Scientist: A protein surface that mixes oily side chains with charged ones poses a chemical problem: a binder has to cover the first kind without cutting the second off from water or a partner. Here the target is a deoxyribodipyrimidine photo-lyase from an Armatimonadota bacterium, possibly just one domain of it, and the binder is a 63-residue minibinder.

The target sequence is: MKQVVWLLEDSLGPIDPALKALTEAPAVYIYDEERLRTHPTSFKRLFFIYESLVETFAGRSAPCEIRRGNLVREMIDFCRKYGAEEIHVTRSPSPAYRLWTEQLRHTLVVVEYAPETLVKWSGRPPRRFLELWERAYPQLLPEAGAASDEAEES

The starting binder is: MFRSELYEEALEAANPEDRKHLRKAQRFFEREGEKALKRGDFKRVMQLDSASNLILTEYLEFQ

Structure prediction before any mutation:
């Protein structure tokens, strides 16, 4: 059964869990035109996404494509082009992702991977943003001075 | 480099005090992301972006 990787802007990078799992599968990123029209993205962010895609695709021997259009239609067309029945994707927190996967699951299998993140979450839901931020912030700090090396903890 | 959709939704849902802290958090992510990008630390940029989206989504679900 042939498989493809669907890349989302939330998880761009060569260490993306789905990309790592499927080193030889075709991969695609899709600029969704409707979302771009209704939720304009700054030029800086579009440029960041493009540069990130270039770095993410570098070194892969498998086909990698950047497409633009209706995301669901383009994703189905990409799967058809490569004879794939499974879409492998790292889960996104975006509301658009939930809507897209619901639509895609009418036709294709969507296999989700857990995202790699700096912030780990447990305990009761916080009531205020500051409470949430106070839990998250220490986990986001860079290792200035190397005292709390992440590799040392693995 | 922030997800403008999630950030804007969070600002709209937030009370004034939370909105203040949301803006501070956004500046942190923008600053740290820019520093990491200038150093070519793509992994850190991606991790910061993912963490930002997770925090915003969690906040929105609480509201």
């Amino acid at each position: 059964m042939k498989q493809v990787v669907w890349l989302l802007e939330d998880s761009l990078g060569p260490i993306d869990p789905a990309l790592k799992a499927l080193t030889e599968a075709p991969a695609v990123y899709i600029y969704d035109e409707e979302r771009l029209r209704t939720h304009p993205t700054s030029f800086k962010r579009l440029f960041f996404i493009y540069e990130s895609l270039v770095e993410t695709f570098a070194g892969r021997s498998a086909p990698c494509e950047i497409r633009r259009g209706n995301l669901v239609r383009e994703m189905i067309d990409f799967c058809r082009k490569y004879g794939a029945e499974e879409i492998h994707v790292t889960r996104s927190p975006s509301p658009a992702y939930r809507l897209w996967t619901e639509q895609l699951r009418h036709t294709l299998v969507v296999v989700e991977y857990a995202p790699e993140t700096l912030v780990k979450w447990s305990g009761r839901p916080p009531r205020r943003f500051l409470e949430l931020w106070e839990r998250a912030y220490p986990q986001l700090l860079p290792e200035a001075g190397a005292a709390s090396d992440e590799a040392e903890e693995s | 480099m922030f997800r403008s959709e999630l950030y804007e939704e969070a600002l709209e849902a937030a009370n004034p005090e939370d909105r203040k802290h949301l803006r501070k958090a956004q500046r942190f992510f923008e600053r740290e992301g820019e520093k990491a990008l200038k150093r070519g630390d793509f992994k850190r940029v991606m991790q910061l972006d993912s963490a930002s989206n997770l925090i915003l989504t969690e906040y929105l679900e609480f509201q």

Colleague: All structures and binding changes here are computed predictions rather than observations. Each design is compared with its parent, the best binder up to that point. The starting binder has no reliably predicted placement on the target.

Scientist: Do the binder substitutions E to D at position 17 and A to L at position 25 improve binding, or are they a liability?

Colleague: They are a predicted liability. Both lie in the second helix, where one shortens an acidic side chain and the other adds hydrophobic bulk. Neither design nor parent docks convincingly, so contacts cannot explain the loss.

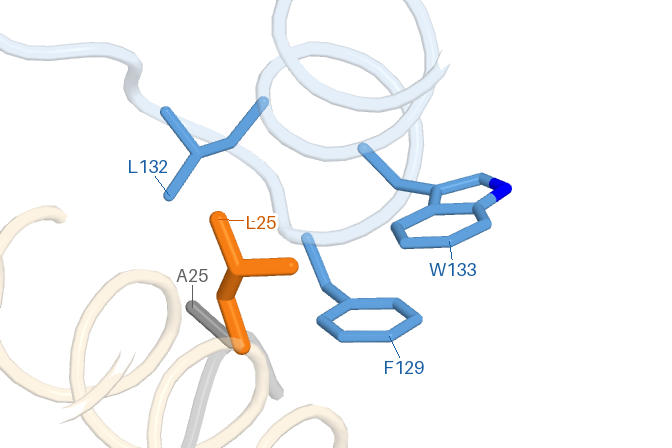
A to L at position 25 near target F129, L132 and W133, with the parent overlaid on the new pose, the old side chain gray, the new one orange and target residues blue. Each close-up shows one of several predicted models, with close polar atoms joined by dashes; the discussion ignores those that don't recur across predictions.

Scientist: Would D to P at position 18 likely compromise the binder's hold?

Colleague: Yes, the predicted hold weakens, and the placement stays uncertain. Proline removes a charge and a backbone hydrogen-bond donor from the second helix, though whether either matters is unclear.

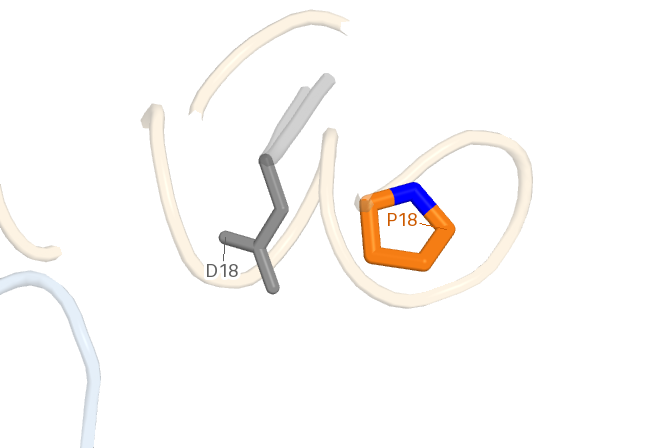
D to P at position 18, with the parent overlaid and no target residue near enough to draw.

Scientist: Is the design with E to P at position 17 and F to Y at position 42 going to bind worse?

Colleague: Yes, it is predicted to. It puts proline in the second helix and adds a hydroxyl to a ring in the third. No dependable contacts show which is responsible.

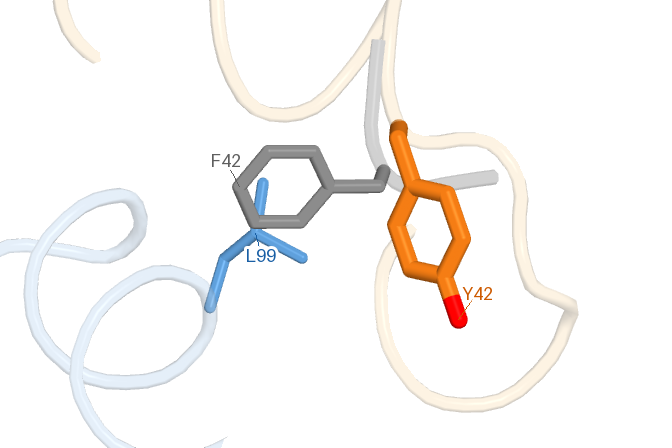
F to Y at position 42 near target L99, with the parent overlaid.

Scientist: How does the design with E to Y at position 58 and Y to L at position 59 compare with the parent in affinity?

Colleague: Its predicted affinity falls short. Late in the third helix, an acid becomes aromatic while its neighbor loses a ring. How this binder meets the target remains unresolved.

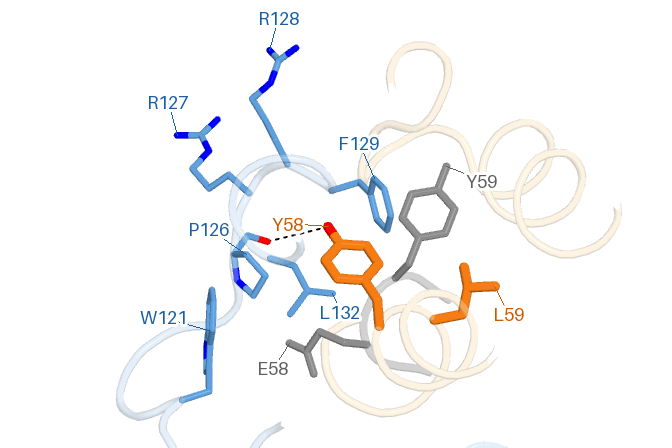
E to Y at position 58 and Y to L at position 59, with target W121, P126, R128 and F129.

Scientist: Does D to Y at position 18 help binding or harm it?

Colleague: It harms predicted binding, again without a trustworthy pose. Proline and tyrosine both do worse than aspartate here, which suggests that the small acidic side chain contributes something.

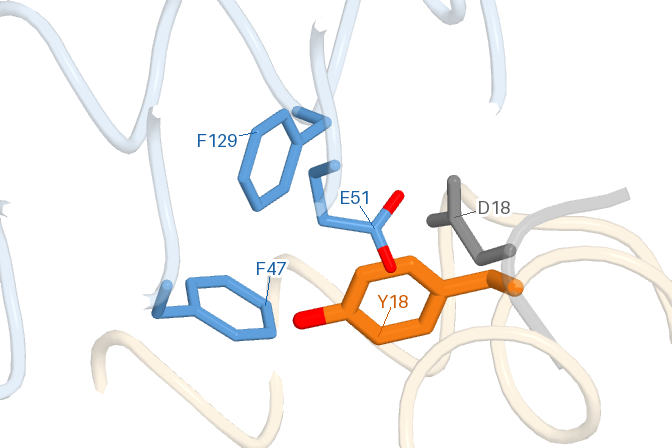
D to Y at position 18 near target F47, E51 and F129, with the parent overlaid.

Scientist: Would L to Y at position 48, together with I to F at position 55, loosen the hold?

Colleague: Yes, a looser hold is expected. Two aliphatic side chains in the third helix become larger aromatics, but the complex is too uncertain to say whether crowding is the cause.

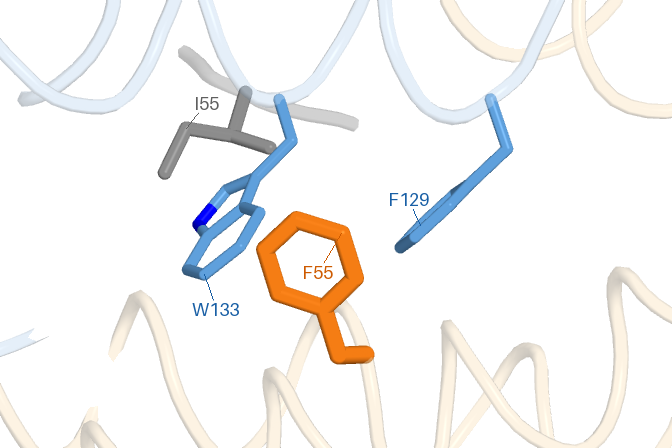
I to F at position 55 near target F129 and W133, with the parent overlaid.

Scientist: Will the design with Q to V at position 47 bind less well?

Colleague: Yes, according to the prediction. Valine branches close to the backbone and generally suits helices less than glutamine, so it may unsettle the third helix. There is no reliable interface to interpret.

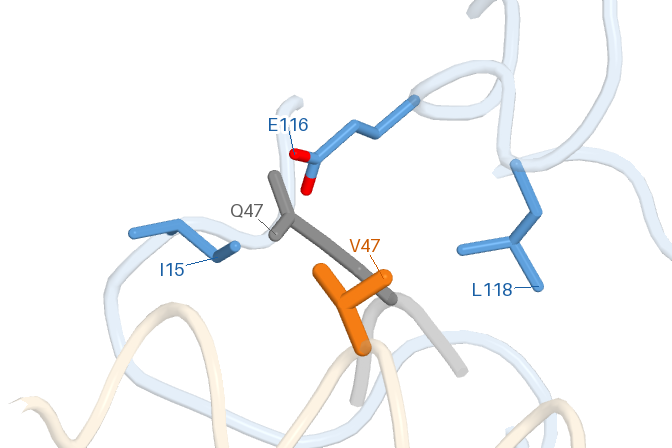
Q to V at position 47, with target I15, E116 and L118.

Scientist: Where does F to I at position 62 leave affinity relative to the parent?

Colleague: Computed affinity is about level, and the parent stays. The end of the third helix loses a ring but remains hydrophobic. With neither version clearly docked, this says little about what the position prefers.

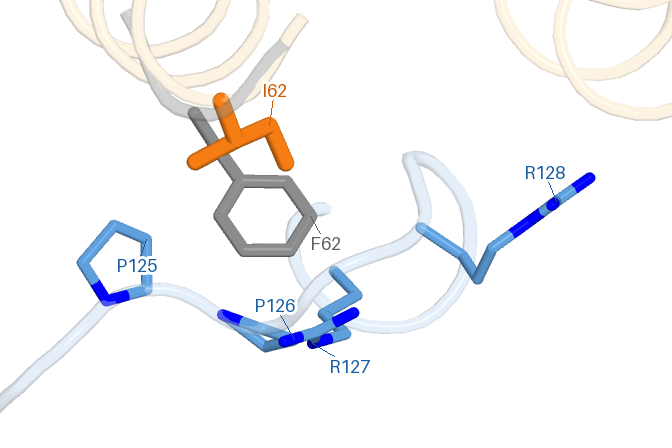
F to I at position 62, with target P125, P126, R127 and R128.

Scientist: Are R to Q at position 3 and Y to I at position 59 an asset or a liability?

Colleague: They are a liability for modelled binding. The opening loop loses a positive charge and the third helix an aromatic ring. The pose is still in doubt, and the two effects cannot be separated.

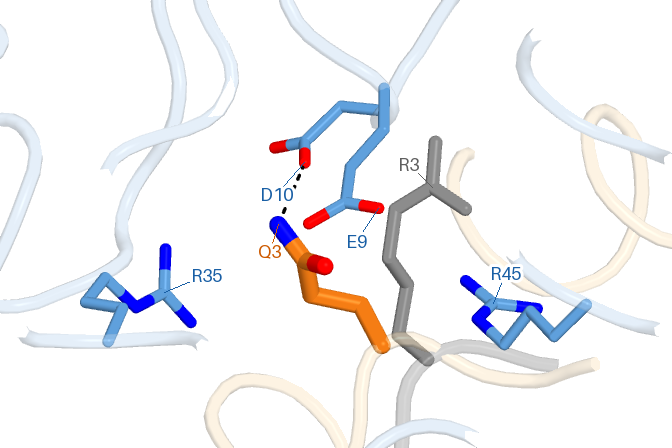
R to Q at position 3, with target E9, D10, R35 and R45.

Scientist: Would N to W at position 15 and D to M at position 18 weaken the grip?

Colleague: Yes, the predicted grip is weaker, so the starting binder remains the parent. Polar residues in a loop and the second helix turn hydrophobic, with no credible docking. Replacing D18 again accompanies a loss, although W15 could be responsible here.

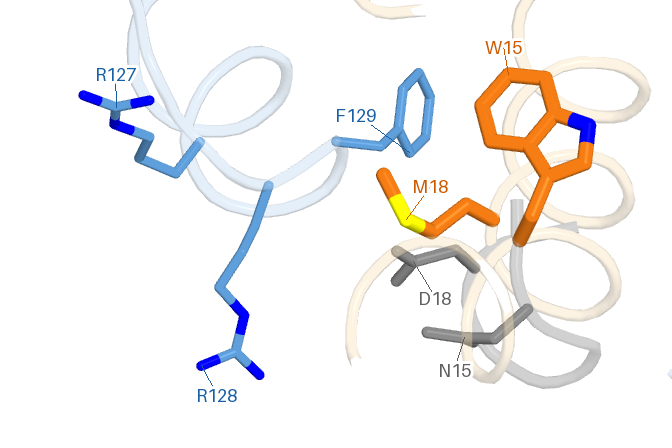
N to W at position 15 and D to M at position 18 near target R127, R128 and F129, with the parent overlaid.

Scientist: Is the design with A to M at position 25 and Y to W at position 59 going to bind worse?

Colleague: No, it is predicted to bind far better, and it becomes the parent. A well-defined pose appears where there was none. Binder M25, in the second helix, rests against target F129 and W133. Binder W59, in the third, lies along target P126, R127, R128, F129 and L132.

Flexible methionine plausibly molds to aromatic rings that alanine cannot reach, while tryptophan offers a broader face than tyrosine to the proline and arginines. The substitutions arrive together, so neither earns the credit alone.

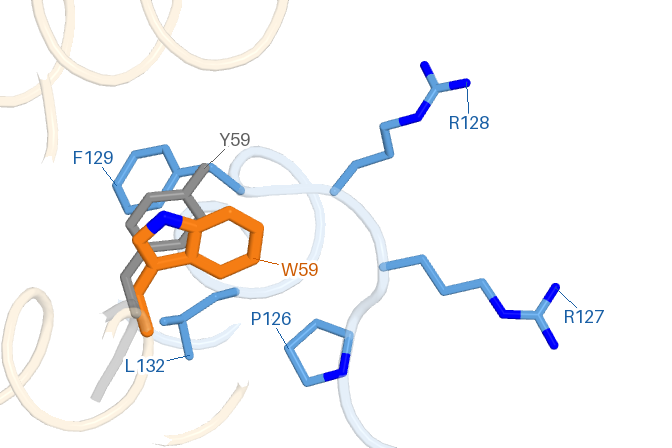
Y to W at position 59 near target P126, R127, R128, F129 and L132, with the previous parent overlaid.

Scientist: How does E to Q at position 58 compare with this parent in affinity?

Colleague: It outperforms the parent in predicted affinity and is carried forward. In the third helix, both E58 and Q58 hydrogen-bond to the backbone of target L118 and V119, but Q58 also nestles against V119. A neutral amide probably costs less to withdraw from water than a carboxylate, and it can both donate and accept hydrogen bonds. The gain comes even though binder W59 loses its packing with target R127 and L132.

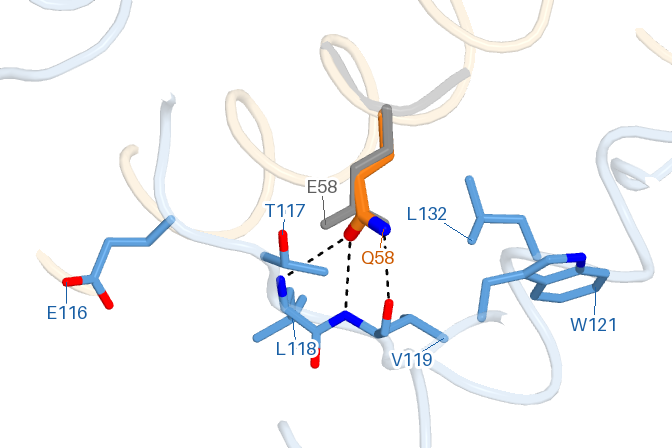
E to Q at position 58, with target E116, T117, L118, V119, W121 and L132.

Scientist: Does V to L at position 45 improve binding or impair it?

Colleague: Neither; it is predicted to be neutral and is not kept. Binder V45, in the third helix, sits against target F48, whereas leucine only grazes that ring. A larger hydrophobic side chain need not make more contact.

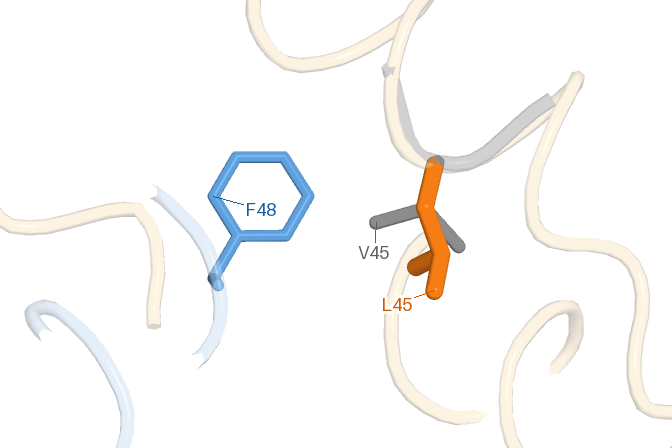
V to L at position 45, with target F48.

Scientist: Would N to D at position 15 likely compromise the hold?

Colleague: That is unlikely; the predicted hold is about the same, so the parent stands. Binder N15, in a loop, has no lasting target contact, while D15 forms a salt bridge with target R128. Binder E17 also gains packing against that arginine, and binder E9 gains packing and a hydrogen bond with target S94. These additions bring no clear benefit, perhaps because water competes well for such polar groups.

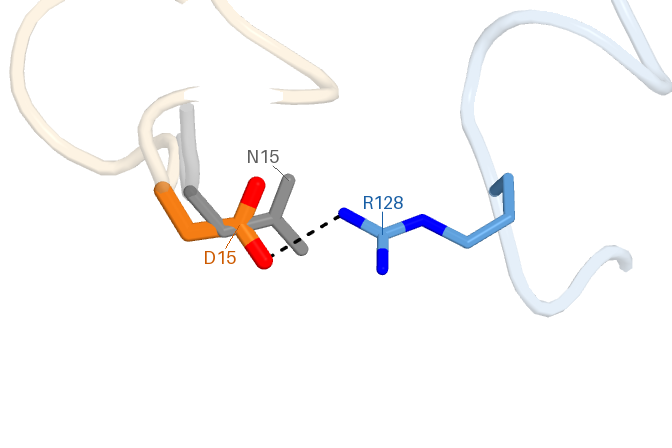
N to D at position 15, with target R128.

Scientist: Is the design with E to A at position 5 going to bind worse?

Colleague: No, it is expected to bind about equally, and it is set aside. Binder E5, in the first helix, pairs with target R35 but also sits near the like charge of target E9. Alanine scarcely reaches either, so losing an attraction and a repulsion may cancel out. Elsewhere, binder F2 gains contact with target F48 as binder M46 loses it, and binder E9 again engages target S94.

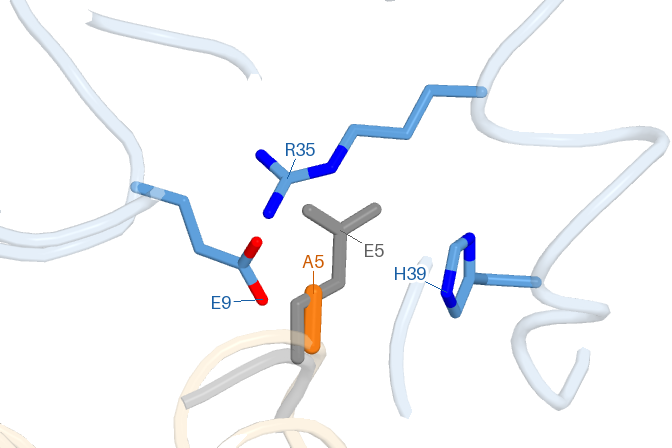
E to A at position 5, with target E9, R35 and H39.

Scientist: How do M to Q at position 1 and E to D at position 9 measure up to the parent?

Colleague: They match its computed affinity closely and are not adopted. In the opening loop, Q1 preserves methionine's packing against target K44 and F48, along with the hydrogen bond from its own backbone to target R45. In the first helix, binder E9 leans on target P95, while the shorter D9 only brushes S94 and P95.

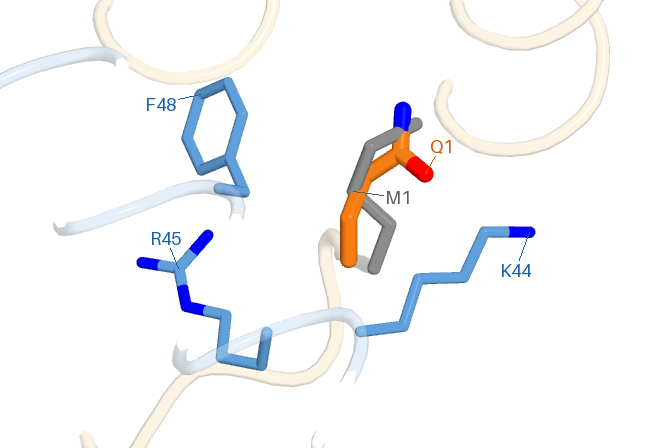
M to Q at position 1, with target K44, R45 and F48.

Scientist: Is M to Q at position 1 alone an improvement or a liability?

Colleague: Neither; the prediction is neutral, and the parent is unchanged. This time Q1 gives up the contact with target F48 but retains those with K44 and R45. The bond to R45 uses the binder's backbone, which may explain why the side chain can change.

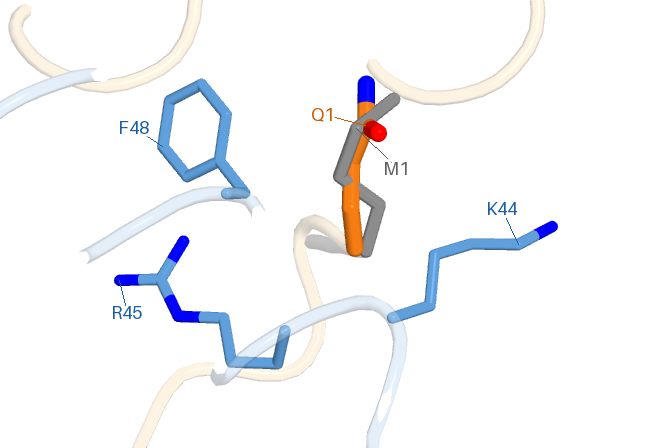
M to Q at position 1 alone, with target K44, R45 and F48.

Scientist: Would E to A at position 12 loosen the hold?

Colleague: Probably not; the modelled hold hardly changes, and the substitution is not retained. Neither side chain at this first-helix position contacts the target consistently. Binder E9 once more gains packing and a hydrogen bond with target S94, without evident benefit.

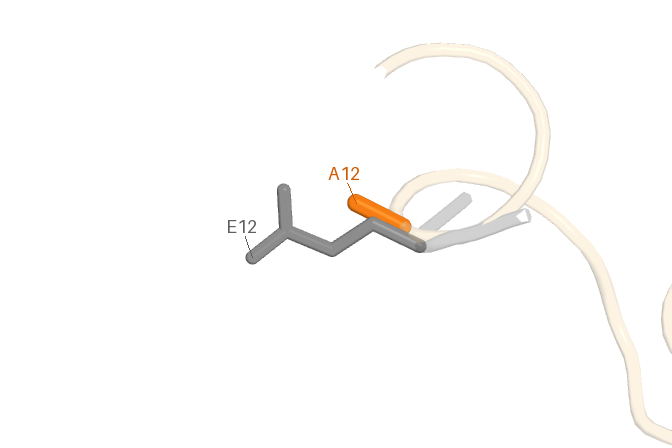
E to A at position 12, with no target residue near enough to draw.

Scientist: Which design comes out best overall?

Colleague: The one combining A to M at position 25, Y to W at position 59 and E to Q at position 58. It is predicted to bind far better than the starting binder, with a confidently modelled interface.

Its sequence is: MFRSELYEEALEAANPEDRKHLRKMQRFFEREGEKALKRGDFKRVMQLDSASNLILTQWLEFQ

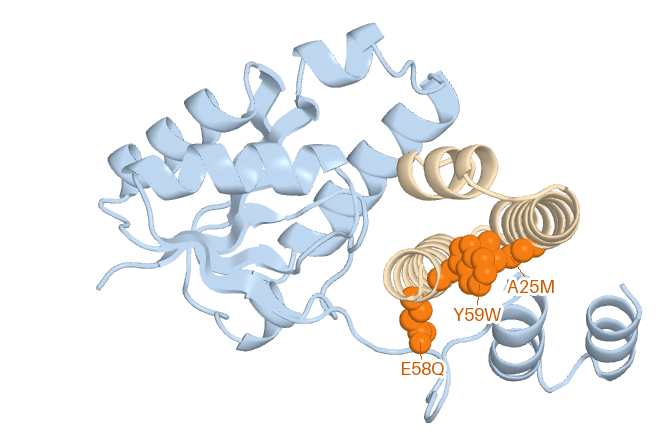
The whole final complex, with the target pale blue, the binder pale orange and the side chains that differ from the start as orange spheres.

Scientist: What does this target want from a binder?

Colleague: The predictions favor hydrophobic cover around target F129 and W133, with flexible methionine at binder position 25 paired with broad, aromatic tryptophan at 59. Binder H21, L22, F28, F29 and I55 share that patch. At position 58 they favor a neutral amide over an acid against the backbone of target L118 and V119.

A second modelled patch places binder F42, V45 and M46 around target F48. Salt bridges include binder E17, E34, D49 and E61 with target R128, K44, R45 and R91 respectively, though their individual worth is untested. The substitutions tried at binder positions 1, 5, 9, 12 and 45 make little difference, as does an extra salt bridge from 15.

The predictions argue for keeping binder D18, which hydrogen-bonds to the backbone of target F129 in the best design, and against valine at 47. Leucine at 25 and leucine or isoleucine at 59 appear only in losing pairs, so the case against them is weaker. All these cautions come from designs with uncertain poses. What the predictions favor most clearly is M25 and W59 together on the aromatic patch and its neighboring loop, with uncharged Q58 bonding to the target's backbone.